Student: The target is a bacterial DUF2239 family protein, with this sequence: MEETFTAFEGSRRVAAGSRAELTERLIAAGYRPGAPLLVFSDLTGQETDLDLTGRQMPAVPRGRGRPKLGVRAKEITLLPRHWDWLARQRGGASATIRRLIDTAMKAPDTGARRDAAFRFCNAIAGDLPGFEEAMRALYAGKGFADAVAHWPRDIRAHAVRLAEPG

The starting nanobody, numbered sequentially along its chain, is: QVQLQESGGGLVQAGGSLRLSCAASGSGFIISPVDWDRQAPGKQRELVATITSSGSTNYADSVKGRFTISRDNAKNTVYLQMNSLKPEDTAVYYCNALIKESGGPYENYWGQGTQVTVSS

Structure prediction before any mutation:
């Protein structure tokens, strides 16, 4: 899944999308290098910079010509008890590991979501009233939307989106 | 699809009262904080009152003591009781709600607004 980003000008949400999509939309909307924008990852909540000069990124060069579809082999080391367990699984070790990883990737990661919301709020809302109470509610896992209710509307909406379990 | 609709606006003499309603229609959503904003001619939209899902409220200084925001979660409706109205309260009143539709993220939804006119 491609990582997406959200751009803010002050407290107003301006646009969102993949890094390339967001960059193109901001340039098309007239933003230039040095514009007063804060841009955050929708996955991690971390602030990032965009290249608003309009310079195209080089196309990814083709390496060996073999498409990168399907599976790739890499060496991993597991404990003997892990190999014993995998050997008993229907479909074999590789299929089992892929299934477990897919399951883990789909599982809610409330800690990572809370950290993403914290990073966003700390960067853009750290001086807002009730910030400390909001962070306590965020990590308590309840009452966060109420705790940020009096923040600017676009900031509170994005904070709540980042904190959502899924 | 969730829709917000304001009602209850109209013409009233100074000192009078009105009650505005903001009703959310549709199914499969959760309403979080709701705001009432207003926009007078030639002015920027301003926040008037906020109510949280738990019922906590906050008001702009210009309306404290005169306006009361409340909610009925069973009806998905938020109210703004406006008492002791002044000509300065003349504006289009909008509701905004932070809403999560089933399977989607929280988003801000706006109603279309209702006109309140307070004559002197």
């Amino acid at each position: 899944m491609e990582e997406t980003f959200t751009a803010f000008e002050g407290s107003r949400r301006v646009a969102a999308g993949s890094r390339a999509e967001l960059t193109e939309r901001l340039i098309a909307a007239g933003y230039r290098p040095g514009a007063p924008l804060l841009v955050f990852s929708d996955l991690t909540g971390q602030e990032t910079d965009l290249d608003l000069t309009g310079r195209q990124m080089p196309a990814v060069p083709r390496g060996r010509g073999r498409p990168k579809l399907g599976v790739r082999a890499k060496e991993i080391t597991l404990l003997p008890r892990h190999w014993d367990w995998l050997a008993r699984q229907r479909g074999g070790a590789s299929a089992t590991i892929r299934r477990l990883i897919d399951t883990a990737m789909k599982a809610p990661d409330t800690g990572a979501r809370r950290d993403a919301a914290f990073r966003f709020c700390n960067a853009i809302a750290g001086d807002l009233p009730g910030f400390e109470e909001a962070m306590r509610a965020l990590y308590a896992g309840k009452g966060f939307a109420d705790a940020v209710a009096h923040w600017p509307r676009d900031i509170r909406a994005h904070a709540v989106r980042l904190a959502e379990p899924g | 699809q969730v829709q917000l609709q304001e009602s209850g606006g109209g013409l009233v003499q100074a000192g009078g009262s009105l009650r505005l309603s903001c009703a959310a229609s549709g199914s499969g959503f959760i309403i979080s904080p709701v705001d009432w904003d207003r926009q007078a001619p030639g002015k920027q939209r301003e926040l008037v009152a906020t109510i949280t899902s738990s019922g906590s409220t906050n008001y702009a200084d210009s309306v404290k003591g005169r306006f009361t925001i409340s909610r009925d979660n069973a009806k998905n409706t938020v109210y703004l009781q406006m008492n002791s109205l002044k000509p300065e309260d003349t504006a289009v009143y909008y509701c905004n709600a932070l809403i999560k539709e089933s399977g989607g993220p929280y988003e801000n939804y706006w109603g279309q607004g209702t006109q309140v006119t307070v004559s002197s």

Tutor: All the structures and binding effects we discuss come from computational prediction, not from laboratory measurement.

Student: What happens with tyrosine in place of the binder's Pro33 and arginine in place of its Thr52?

Tutor: That variant is predicted to bind more weakly, so the starting design remains the parent. In CDR1, Pro33 rests against the target's Ala149 and Arg156, whereas tyrosine lies against Arg156 and Val160 and hydrogen-bonds to the backbone of Ala145. In CDR2, Thr52 touches the target's Asp146, while arginine forms a salt bridge with it and also bonds to the Ala145 backbone. These look like gains, although the binder's Leu98 loses contact with Val160. The two large side chains may compete for the same patch, but neither can be blamed individually.

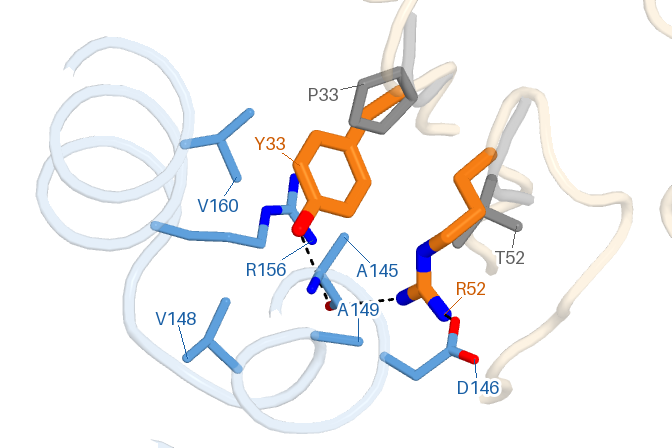
Tyrosine in place of Pro33 and arginine in place of Thr52 near Ala145, Asp146, Arg156 and Val160, with the old binder overlaid on the new pose, old side chains gray, new ones orange and target residues blue. The close-ups each come from a single predicted structure, whose polar contacts are dashed; the text follows the consensus of the predictions, so the two can differ.

Student: And threonine in place of Ser54, in CDR2?

Tutor: Expected affinity is about the same, and the parent stays. Serine hydrogen-bonds to the target's Asp146 through both its side chain and its backbone. Threonine only grazes that aspartate, and the binder's Asn96 loses its contact with the target's Arg153. The contacts don't explain why this costs so little.

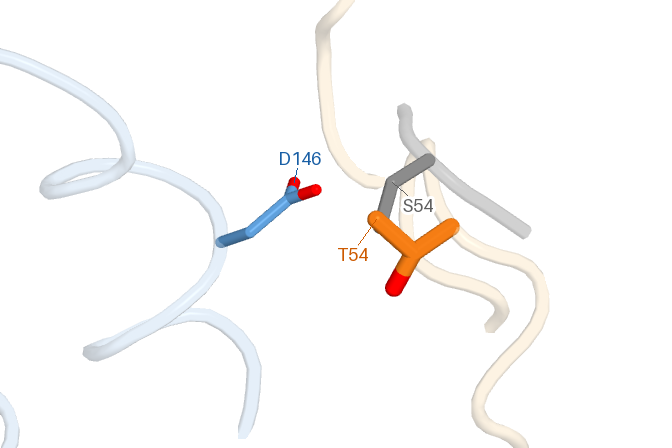
Threonine in place of Ser54, with the target's Asp146.

Student: What about alanine in place of both Ser53 and Thr57?

Tutor: This variant is superior by the score and becomes the parent. Both positions are in CDR2. Ala53 gives up the serine's side-chain hydrogen bond to the target's Asp146 but keeps the backbone one, and position 57 has no lasting contact with the target before or after. The hydroxyl at 53 thus seems dispensable, though nothing at the interface accounts for the gain or shows which mutation supplies it.

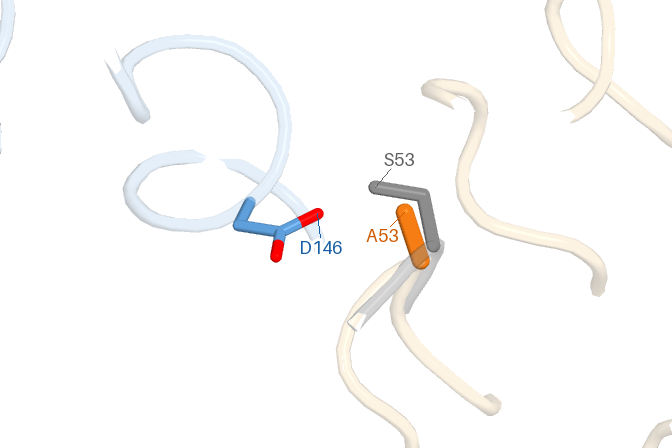
Alanine in place of Ser53, beside the target's Asp146.

Student: In CDR3, how does glutamate in place of Asn96 fare, together with serine in place of Glu107?

Tutor: It is expected to be a far weaker binder, with no reliable pose, and is dropped. In the parent, Asn96 lies against the target's Arg153, and Glu107 forms a salt bridge with its Arg161. Serine cannot supply that charge. Glutamate might seem a good partner for Arg153, but the binder's Asp35 and Asp37 already pair with that arginine, so another acid could crowd them. Either mutation, or both, may be responsible.

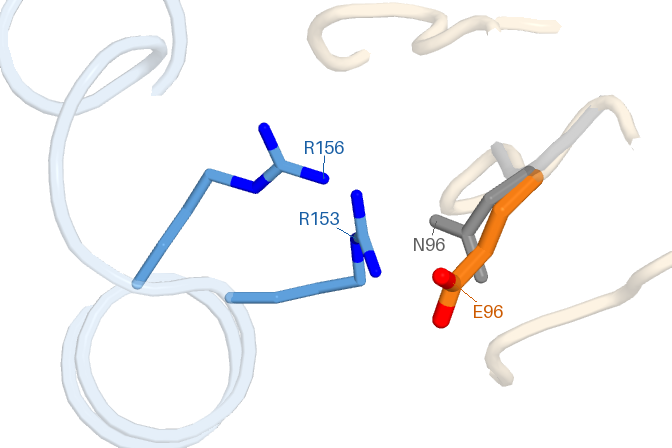
Glutamate in place of Asn96, overlaid on the parent's pose, with the target's Arg153 and Arg156.

Student: What does glutamine in place of Leu98 do?

Tutor: This mutation alone is expected to reduce affinity sharply, and the variant cannot be placed on the target with confidence. The parent keeps Leu98, a CDR3 residue that sits on Ala157 and Val160, a nonpolar patch on a target helix. Glutamine is similar in size, but its amide would probably have to shed water there without finding hydrogen-bond partners.

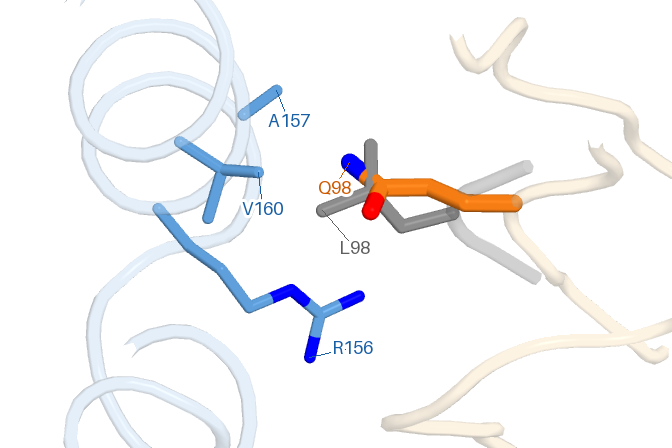
Glutamine in place of Leu98, overlaid on the parent's pose, with the target's Arg156, Ala157 and Val160.

Student: Suppose we take serine in place of Gly104 and arginine in place of Tyr106.

Tutor: Predicted binding is essentially unchanged, so neither CDR3 mutation is kept. Gly104 only brushes the target's Gly166, and serine makes no persistent contact. Tyr106 lies against the target's Val160 and Glu164, with a backbone hydrogen bond to Arg161. Arginine retains the Val160 contact and the backbone bond, and forms a salt bridge with Glu164. An exposed charge pair often gains little over interacting with water, which may be the case here.

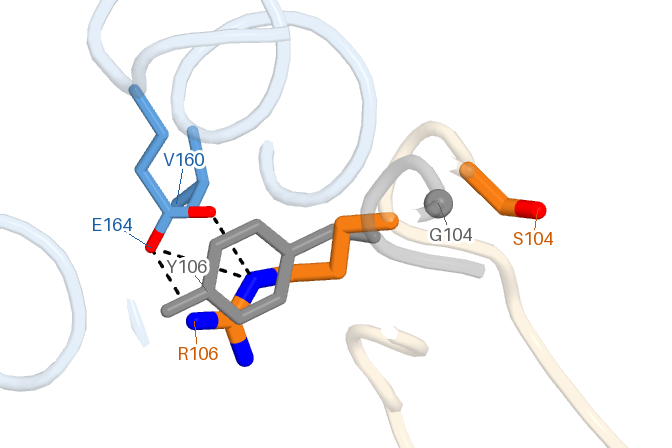
Arginine in place of Tyr106 and serine in place of Gly104, with the target's Val160 and Glu164.

Student: And valine in place of Thr52, with alanine in place of Pro105?

Tutor: The variant is far inferior by the score and has no dependable pose, so the parent stands. Thr52 touches the target's Asp146, and valine keeps its shape while replacing the hydroxyl with a methyl, a poorer neighbor for a carboxylate. Pro105 rests against the target's Arg161, and its ring may also hold CDR3 in shape. Both losses are plausible causes, and this variant cannot separate them.

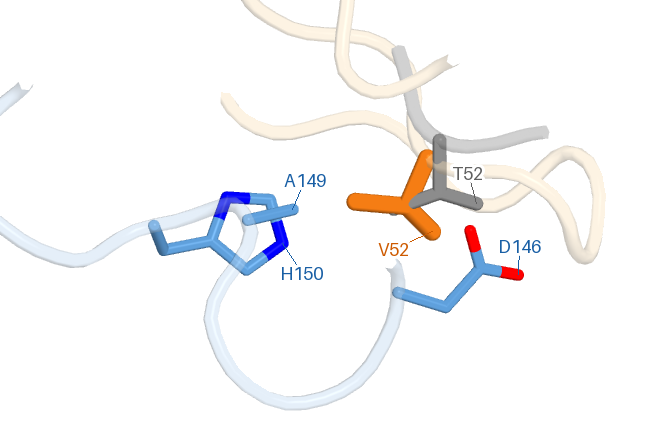
Valine in place of Thr52, overlaid on the parent's pose, with the target's Asp146, Ala149 and His150.

Student: What comes of tyrosine in place of Ile31 and aspartate in place of Glu107?

Tutor: The pair is predicted to bind more weakly and is set aside. Position 31, in CDR1, makes no steady contact with either side chain. Asp107 preserves the salt bridge to the target's Arg161, and the binder's Thr52 even gains a contact with the target's His150. The shorter acid might strain the pairing, or tyrosine might disturb CDR1, but the contacts show no clear cause.

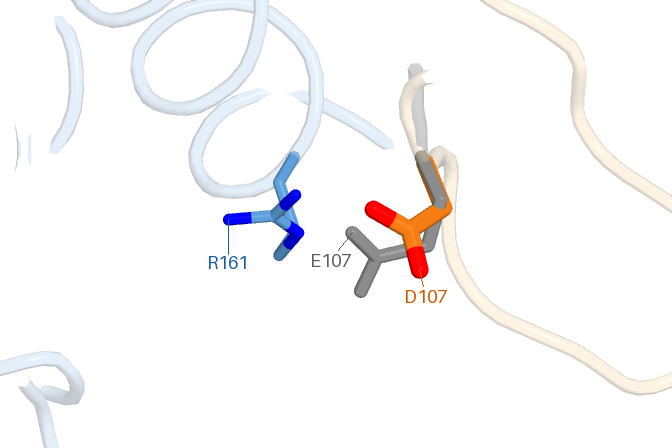
Aspartate in place of Glu107, with the target's Arg161.

Student: How about valine in place of Asn96 and tryptophan in place of Tyr106?

Tutor: Together they are expected to enhance affinity, and this variant becomes the parent. Val96 lies against the target's Arg153, as asparagine does. Trp106 keeps the contact with Val160 and the backbone bond to Arg161, though it no longer rests on Glu164. Valine may suit the hydrocarbon stem of the arginine, and the larger ring may cover Val160 better. The credit belongs to the pair.

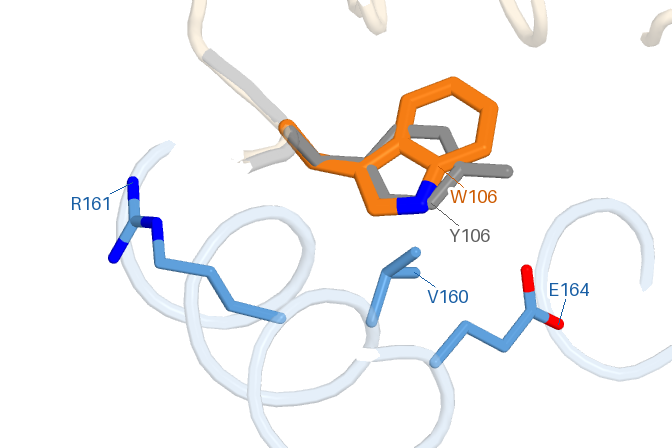
Tryptophan in place of Tyr106, with the target's Val160, Arg161 and Glu164.

Student: What does tyrosine in place of Pro33 do by itself on this parent?

Tutor: It is predicted to bind more tightly and is carried forward. Tyrosine keeps proline's contacts with the target's Ala149 and Arg156, extends to Ala145 and Val160, and hydrogen-bonds to the Ala145 backbone. CDR2 adjusts too: Thr52 gains a hydrogen bond to the target's Asp146, Ala53 loses its backbone bond there, and Thr50 and Asn58 come away from the target's His150. The broad ring, anchored by its hydroxyl, apparently outweighs those losses.

Student: How does that fit with the first variant, which also has Tyr33?

Tutor: It casts suspicion on Arg52, or on combining the two. The parents differ as well, so that remains an inference.

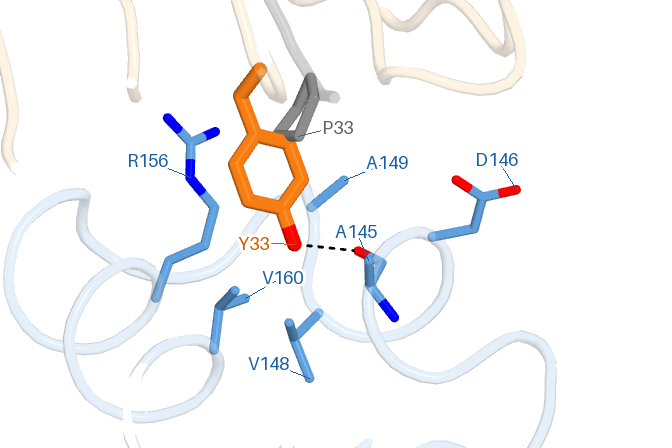
Tyrosine in place of Pro33, with the target's Ala145, Ala149, Arg156 and Val160.

Student: What about leucine in place of Ile31 and threonine in place of Ser54?

Tutor: The variant is about level by the score, so the parent is retained. Leu31, like isoleucine, has no stable contact with the target. Thr54 keeps serine's hydrogen bond to the target's Asp146 and also leans against it, to no evident benefit.

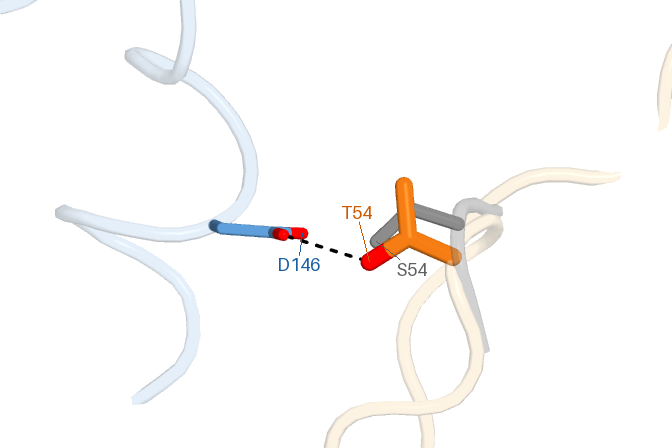
Threonine in place of Ser54, next to the target's Asp146.

Student: And serine in place of Gly28, again with threonine in place of Ser54?

Tutor: Predicted affinity hardly moves, and neither is adopted. Position 28, in CDR1, does not engage the target as glycine or serine, while the threonine hydroxyl takes over the bond to the target's Asp146.

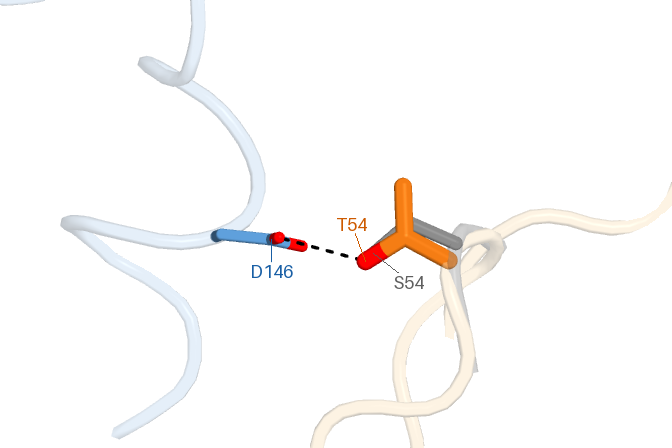
The target's Asp146, shown with threonine in place of Ser54.

Student: What if threonine in place of Ser54 comes with proline in place of Ser102?

Tutor: That is expected to bind about as well as the parent, which stays. The hydrogen bond to the target's Asp146 persists. Position 102, in CDR3, has no consistent target contact either way, and the loop seems to accommodate proline there.

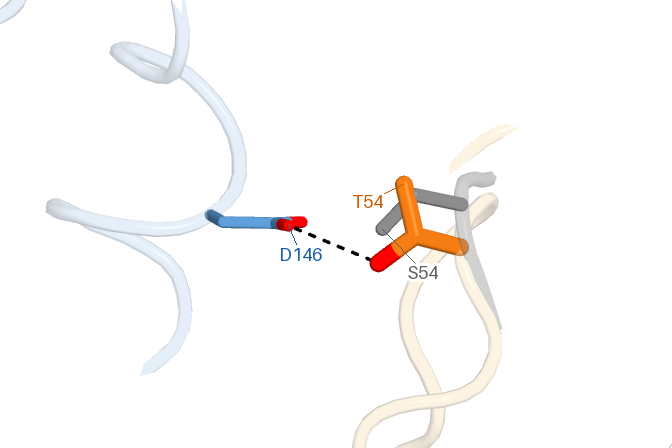
Threonine in place of Ser54, alongside the target's Asp146.

Student: And threonine in place of Ser54 alone, on this parent?

Tutor: Again predicted binding is much the same, so serine remains. Both side chains hydrogen-bond to the target's Asp146. The extra methyl appears neutral, which suggests it isn't masking effects of the mutations at 28, 31 or 102.

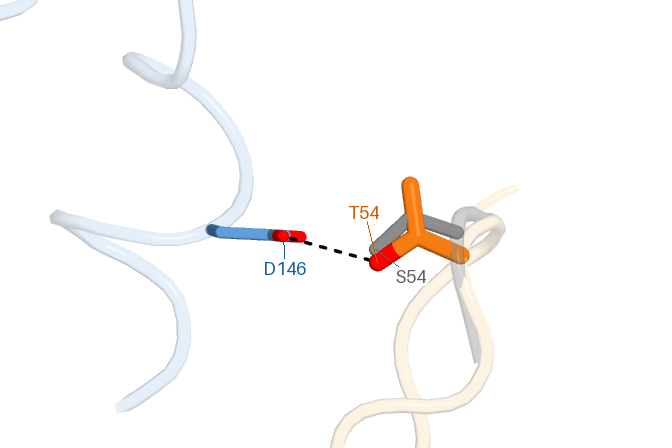
A close-up of threonine in place of Ser54 and the target's Asp146.

Student: What happens with glutamine in place of Glu107 and serine in place of Asn108?

Tutor: This is expected to be a much weaker binder and is discarded. Glu107's salt bridge to the target's Arg161 disappears, as does Asn108's contact with Arg153, and neither replacement holds on to the target. Both variants that remove the charge at 107 fare very badly, which suggests it matters, although each carries a second mutation.

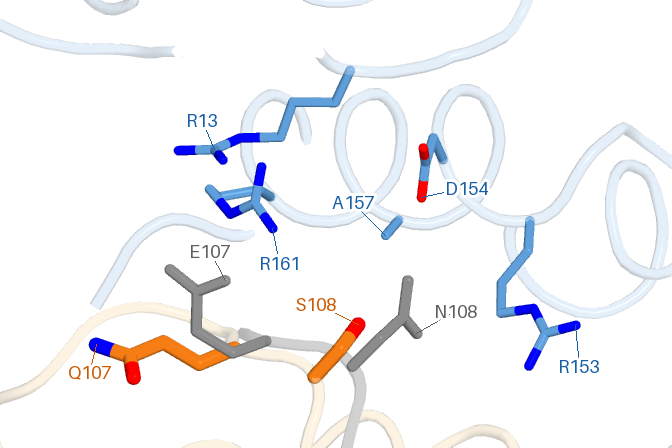
Glutamine in place of Glu107 and serine in place of Asn108, with the target's Arg153, Asp154, Ala157 and Arg161.

Student: And glutamate in place of Asp35, with tryptophan in place of Lys100?

Tutor: The variant is predicted to bind far more weakly, no convincing pose emerges, and the parent is unchanged. Asp35, in CDR1, forms salt bridges with the target's Arg153 and Arg156, and a longer acid may not fit between them. Lys100, in CDR3, hydrogen-bonds to the backbone of the target's Pro165, which a bulky, less flexible tryptophan may be unable to do. Their separate effects are unknown.

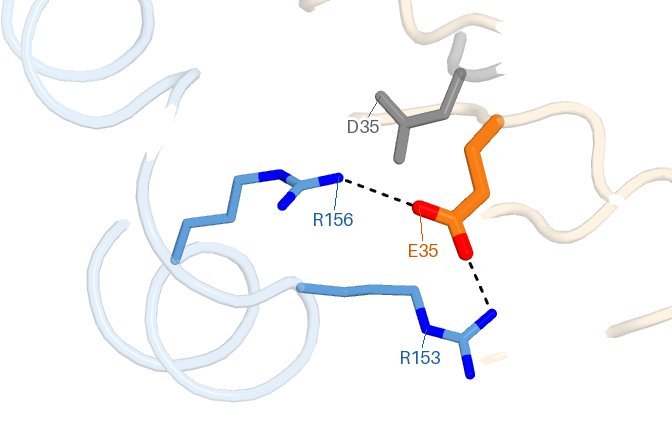
Glutamate in place of Asp35, with the target's Arg153 and Arg156.

Student: Which design comes out best overall?

Tutor: The current parent, which differs from the start by Tyr33, Ala53, Ala57, Val96 and Trp106. It is far superior to the start by the score, and its interface is confidently predicted. Its sequence is: QVQLQESGGGLVQAGGSLRLSCAASGSGFIISYVDWDRQAPGKQRELVATITASGSANYADSVKGRFTISRDNAKNTVYLQMNSLKPEDTAVYYCVALIKESGGPWENYWGQGTQVTVSS

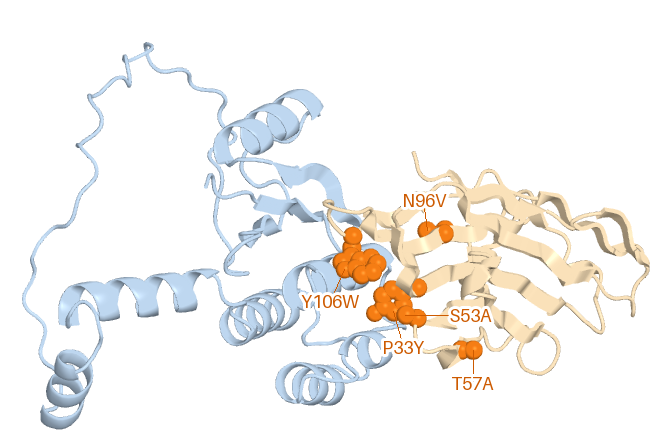
The whole final complex, with the target pale blue, the binder pale orange and the side chains that differ from the start as orange spheres.

Student: So what does this target want from a binder?

Tutor: The predictions favor acids facing its helical arginines: the binder's Asp35 for Arg153 and Arg156, Asp37 for Arg153, and Glu107 for Arg161. They also favor nonpolar and aromatic cover, with Leu98 on the target's Ala157 and Val160, and Tyr33 reaching from Ala145 to Val160. Single mutations support those two choices most directly. Trp106 on Val160 and Val96 against Arg153 are favored as a pair. Around this core, small hydroxyl side chains at binder positions 52 and 54 suit the target's Asp146, Asn108 rests on Arg153, and Lys100 reaches the Pro165 backbone.

The clearest thing to avoid is a polar side chain such as glutamine at 98. Paired mutations also argue, less firmly, against neutralizing 107, changing the length of the acids at 35 or 107, adding an acid at 96, or replacing Thr52, Lys100, Pro105 or Asn108. An added salt bridge is not by itself a reason to expect tighter binding.